# Side-chain swaps in a minibinder against an Mrr domain-containing protein

Target, a type IV restriction endonuclease Mrr domain-containing protein from Planctomycetaceae: MKEEPTQKHDSDSSEQRAAESEILAALEQKWGVQFGEDGPDIDQHVRLDGFADGETPTCVEIWAHQGRAKGGQIGKVMKDLCKLLLVEKLLGKACRKVFAVCDEAAIAFLQNSWQGRFAEEYGIELLVAEISDDARQRVCSAQQRQFR

Starting design, a 93-residue minibinder: GLLDRLSPEDREEVARYQRERLEAQRRGDRAAALAAAKREYRVEFRADPAEFLHEYVDGEDDDPEFGAEGADGLAKAFFDEDEFRRALREYRQ

Structure prediction before any mutation:
Amino acid sequence: MKEEPTQKHDSDSSEQRAAESEILAALEQKWGVQFGEDGPDIDQHVRLDGFADGETPTCVEIWAHQGRAKGGQIGKVMKDLCKLLLVEKLLGKACRKVFAVCDEAAIAFLQNSWQGRFAEEYGIELLVAEISDDARQRVCSAQQRQFR
Amino acid sequence: GLLDRLSPEDREEVARYQRERLEAQRRGDRAAALAAAKREYRVEFRADPAEFLHEYVDGEDDDPEFGAEGADGLAKAFFDEDEFRRALREYRQ
Repeated sequence: MKEEPTQKHDSDSSEQRAAESEILAALEQKWGVQFGEDGPDIDQHVRLDGFADGETPTCVEIWAHQGRAKGGQIGKVMKDLCKLLLVEKLLGKACRKVFAVCDEAAIAFLQNSWQGRFAEEYGIELLVAEISDDARQRVCSAQQRQFR
Repeated sequence: GLLDRLSPEDREEVARYQRERLEAQRRGDRAAALAAAKREYRVEFRADPAEFLHEYVDGEDDDPEFGAEGADGLAKAFFDEDEFRRALREYRQ
């Protein structure tokens, strides 16, 4: 059994947010969109990691995780996939739906699974974005502090 | 965690496959990235099947149905199905 360090709350959050920001910036450049500070204009309780309005809005949920998904995290992935569908439903028009990670290992569990089939059937793109080596190393370190 | 429990030799082998995965990702080769992940998972599973399954399945703290279904997909895609299912039964006893 490992004791949780007192530092993990703020510094772990900060490192994951920095990686998420790199992923969003890379997607903005790749797709030629601008993710605004405002989320979709629907419900104050429904927020996305990335939203770019337009004729076909782009909706992004991000998981800046290194290494394989663990059991509890599989549920978190499914929650994010469901949120992408909820936003599309509430906006009332077709959206580009993207679940973005920074490591193929994080979504490998979706291979030949009902969760992967769910994403496919509902047109959710599973995307592996690049992040800097510095961001990757900080995410890895933060994750090890969380699971020690 | 599982990585903390690996021998130095196994940890080096895992690190090599992790680098291969990341290099494949950088060049956009997702099939190669998945293949490297499969090799990494085989080392980790072989080294300590019970801890691998505990970290992956996590039956009591979250939704065990989602964990069990993910484990089945992983078994079908990445492992010898009979070997993996045997290990899973032993883990749950």

The site combined an acidic patch (target D103 and E104), a largely nonpolar surface (target I74, A105, A108 and F109) and a basic loop residue (target R68). In the starting design, binder R21 and R30 formed salt bridges with the acidic patch, binder Y41, Y56 and F78 lay against the nonpolar surface, and binder E44 and E55 paired with target R68.

All structures and effects described here were computed with a predictive model, not measured. Each step was applied to the parent, the best design up to that point, and swaps are written in binder numbering.

## Step 1. E55R

E55R came out behind in the prediction. Binder E55, in helix 3, had formed a salt bridge with target R68 and rested against target K70. The variant could not be placed on the target with confidence, plausibly because arginine brought a positive charge to two basic neighbors. The starting design remained the parent.

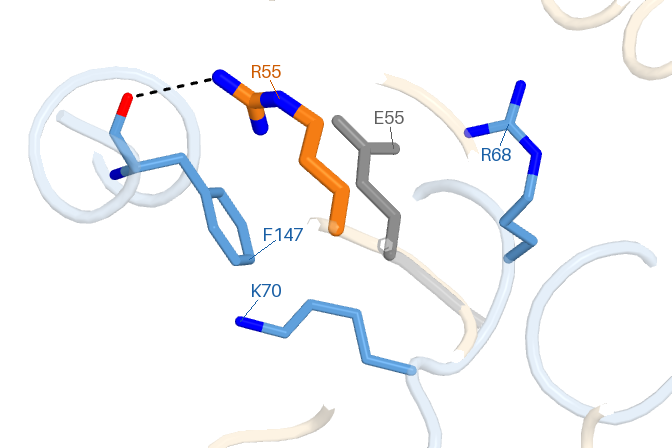
E55R is shown with target R68 and K70, with the old side chain in gray, the new one in orange and target residues in blue. These views use one predicted model apiece and draw its polar contacts as dashes; the description keeps to bonds found in a majority of the models.

## Step 2. L22Y/Y41W

With L22Y/Y41W, the design came out ahead in the prediction and became the parent. In helix 1, tyrosine lay against target R136, as leucine had. In helix 2, tryptophan kept the packing on target R68 and A108 and traded a hydrogen bond to the target A105 backbone for packing on that residue. Broader aromatic faces may suit these arginines and alanines, but neither swap was tested alone.

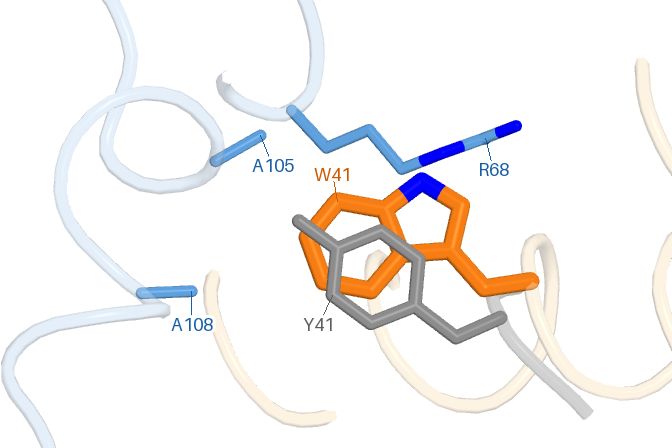
Y41W is shown with target R68, A105 and A108.

## Step 3. Y22E

Y22E fell far behind in the prediction and was dropped. Glutamate might have paired with target R136, yet no reliable binding mode emerged. Since leucine and tyrosine had both packed there, the position probably needed nonpolar bulk more than a complementary charge.

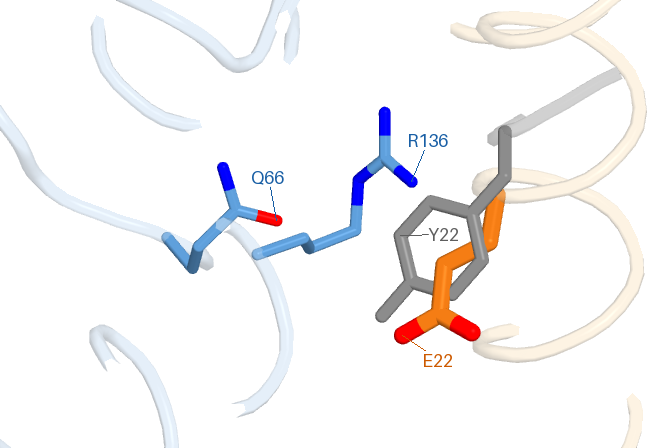
Y22E is shown with target Q66 and R136.

## Step 4. G70H

The prediction put G70H ahead, and the swap was carried forward. Glycine in helix 4 had only grazed target I74, whereas histidine packed against both I74 and target F109. Adding a side chain probably filled space over this nonpolar surface.

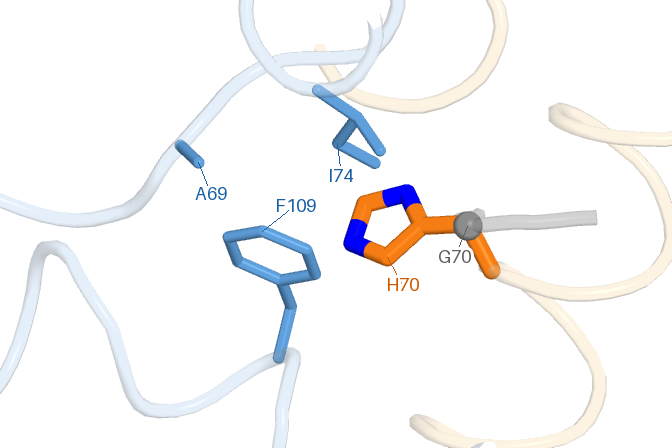
G70H is shown with target A69, I74 and F109.

## Step 5. L2V/F52Y/E69D

L2V/F52Y/E69D came out behind in the prediction and was not kept. Binder position 2 lost its marginal contact with target R68, tyrosine at 52 packed on R68 as phenylalanine had, and position 69 stayed at the fringe of target W114. Elsewhere, binder E55 lost its salt bridge with R68, and binder R30 its packing on target V128. These losses may have mattered, but could not be assigned to one swap.

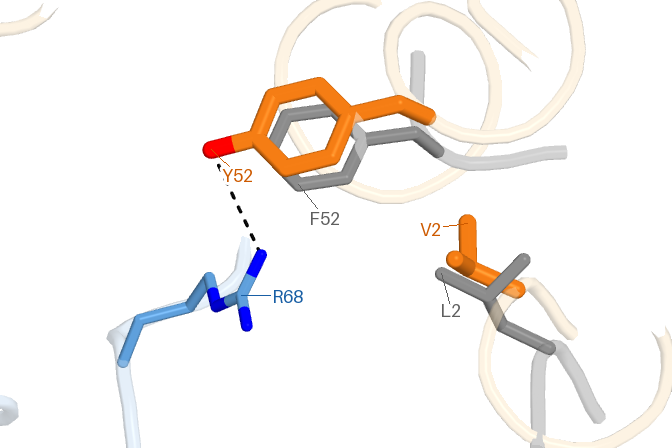
F52Y and L2V are shown with target R68.

## Step 6. A37V

A37V moved ahead in the prediction and gave the next parent. Alanine in helix 2 had scarcely reached target A105, while valine packed on both A105 and target E104. Nearby binder L34 also gained contact with E104, although binder W41 lost its packing on A105. The branched side chain appeared to close a small gap between the helices.

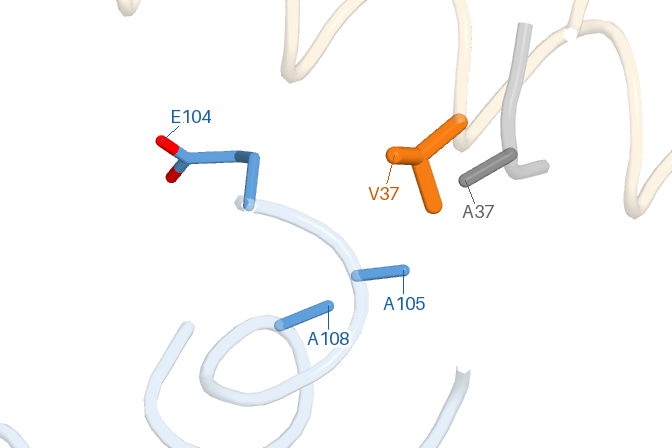
A37V is shown with target E104, A105 and A108.

## Step 7. Y56V

Y56V finished about level in the prediction, so the parent stood. The tyrosine's packing on target R68 gave way to a hydrogen bond between the backbones of binder V56 and target G71. The ring therefore seemed dispensable, or the backbone contact made up for it.

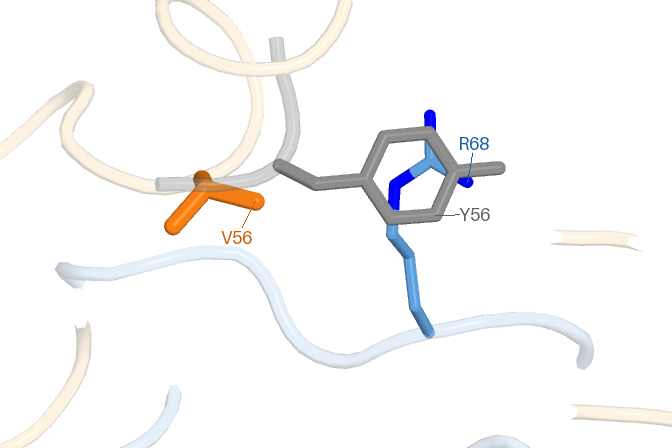
Y56V is shown with target R68.

## Step 8. R30M

R30M came out far behind in the prediction and was discarded. Binder R30, in helix 2, had packed on target E104 and V128, formed a salt bridge with E104 and hydrogen-bonded to the target L126 backbone. With methionine, the model found no dependable arrangement of the complex. Methionine offers a long nonpolar chain but neither charge nor a hydrogen-bond donor, which suggested that the guanidinium group was an anchor.

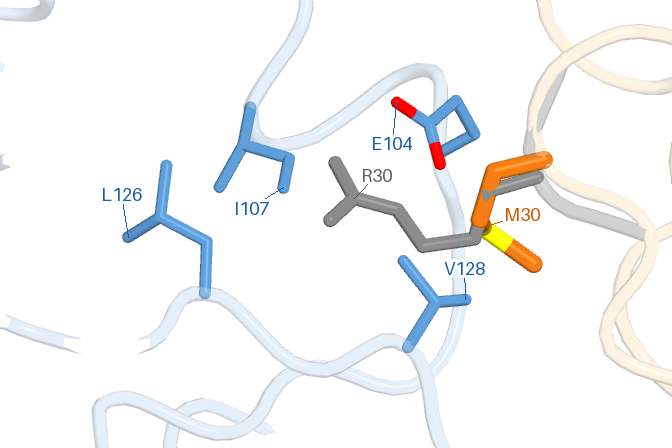
R30M, laid onto the earlier design's pose, is shown with target E104, I107, L126 and V128.

## Step 9. H70M

For H70M, the prediction was essentially unchanged, and histidine was retained. In this parent, H70 only brushed target F109, while methionine packed on both F109 and target I74. The added contact brought no advantage, so having a sizable side chain here may have mattered more than its identity.

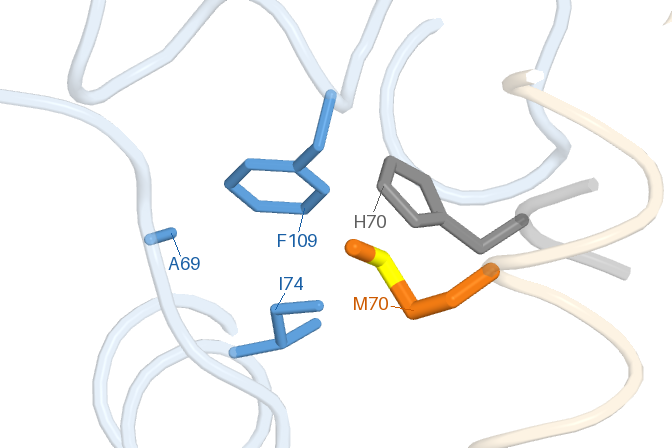
H70M is shown with target A69, I74 and F109.

## Step 10. F78Y

F78Y ended behind the parent in the prediction and was set aside. Both rings, in helix 4, packed on target A108 and Q111, and tyrosine added a hydrogen bond to the A108 backbone. The contacts did not explain the loss, though the cost of removing water from the hydroxyl may have exceeded the value of that bond.

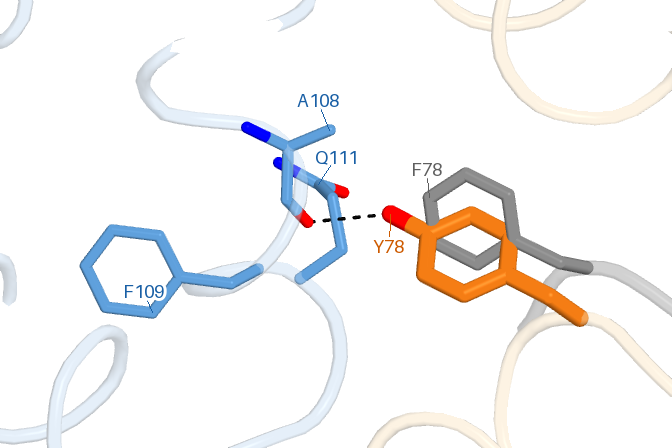
F78Y is shown with target A108, F109 and Q111.

## Step 11. L2I/Q18R

L2I/Q18R roughly tied with the parent in the prediction and was not adopted. Isoleucine, near the binder's N terminus, just reached target R68, where leucine had made no lasting contact. Position 18, in helix 1, did not engage the target consistently as glutamine or arginine. Both positions appeared peripheral.

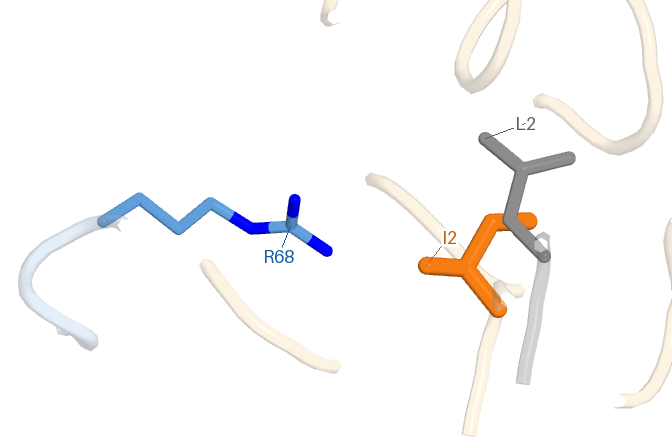
L2I is shown with target R68.

## Step 12. Q18R/F52Y/F66Q

Q18R/F52Y/F66Q came out ahead in the prediction, and all three swaps were carried forward. Binder R18 again had no consistent target partner, and glutamine at 66 packed on target I74 as phenylalanine had. The clearest change was in helix 3, where F52 had lacked steady contact in this parent and Y52 both packed on and hydrogen-bonded to target R68. That bond could have contributed, but F52Y was never isolated and had also been part of the unfavorable combination in step 5.

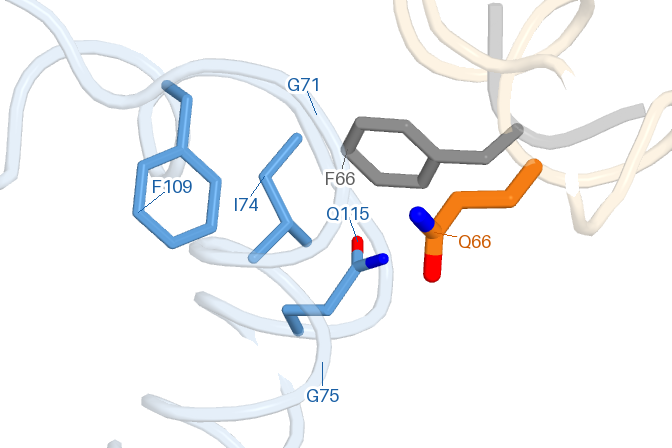
F66Q is shown with target G71, I74, G75, F109 and Q115.

## Step 13. R21E/Q66F

The prediction placed R21E/Q66F far behind, and the parent was kept. Binder R21 had formed a salt bridge with target D103, and binder Q66 had packed on target I74; the variant yielded no trustworthy pose. Because earlier parents had tolerated F66, the likelier cause was the charge reversal beside the acidic patch, although the swaps were not separated.

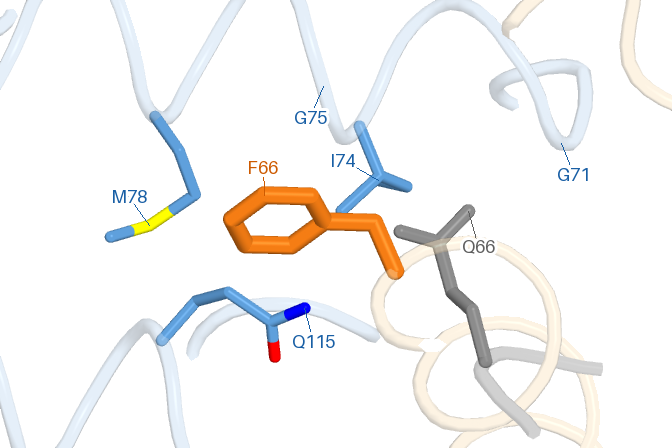
Q66F is shown with target G71, I74, G75, M78 and Q115.

## Step 14. F79E

F79E trailed in the prediction and was not retained. Neither residue at this loop position made steady contact with the target. However, neighboring binder F78 lost its packing on target A108 and Q111, and binder Q66 on target I74, despite some new contacts elsewhere. F79 may have supported the binder's own structure and so helped position helix 4.

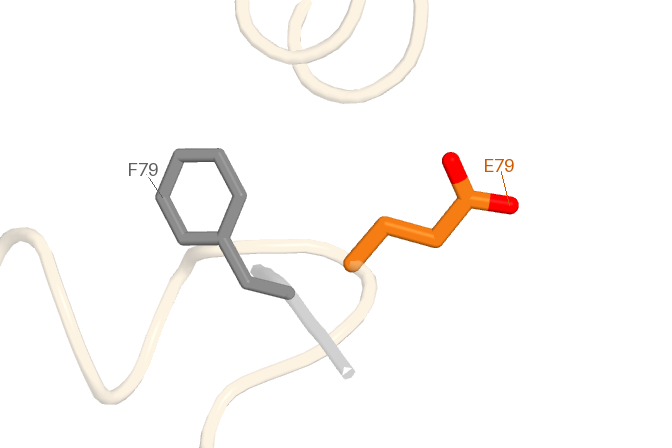
F79E is shown, with no target residue close enough to be drawn.

## Step 15. E44D/Y52E/Y56W

E44D/Y52E/Y56W came out far behind in the prediction and was dropped. Aspartate at 44 preserved the salt bridge with target R68, and glutamate at 52 replaced the tyrosine's packing and hydrogen bond with another salt bridge to R68. Tryptophan at 56 made only glancing contact with that arginine, and binder F78 lost its packing on target Q111. Extra charge apparently could not replace aromatic packing around R68, but the individual contributions remained unresolved.

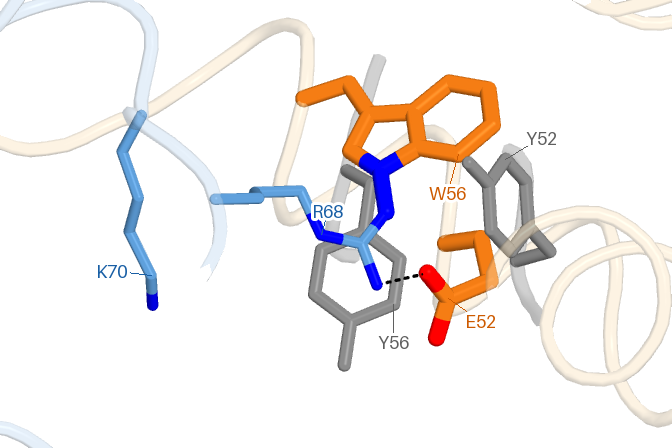
Y56W and Y52E are shown with target R68 and K70.

## Final design and preferences of the target

The best design came from step 12 and stood far ahead of the start in the prediction, with a confidently modelled interface. It carried Q18R/L22Y/A37V/Y41W/F52Y/F66Q/G70H.

Final sequence: GLLDRLSPEDREEVARYRRERYEAQRRGDRAAALAAVKREWRVEFRADPAEYLHEYVDGEDDDPEQGAEHADGLAKAFFDEDEFRRALREYRQ

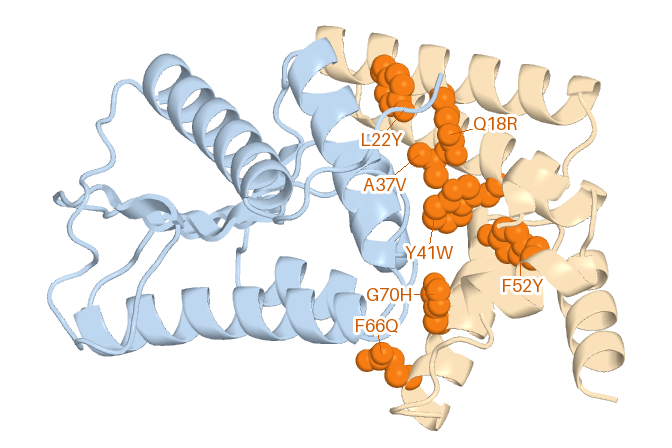
The final complex is shown with the target in pale blue, the binder in pale orange and side chains that differ from the start as orange spheres.

The predictions favored arginines facing the target's acidic patch: binder R30 at target E104 and the L126 backbone and, less directly tested, binder R21 at target D103. Around target R68, the favored design combined an acid, binder E44, with the aromatic residues W41, Y52 and Y56, of which Y56 could be replaced by valine. Elsewhere, the predictions favored close packing: a bulky uncharged residue at binder position 22 against target R136, valine at 37 against target E104 and A105, histidine or methionine at 70 by target I74 and F109, and phenylalanine at 78 against target A108 and Q111.

They disfavored replacing R30 with methionine, placing arginine at binder position 55, adding a hydroxyl at 78 and introducing glutamate at 22 or 79. Acids at 21 and 52 were also suspect, though tested only in combination. An added salt bridge or hydrogen bond did not by itself ensure stronger predicted binding.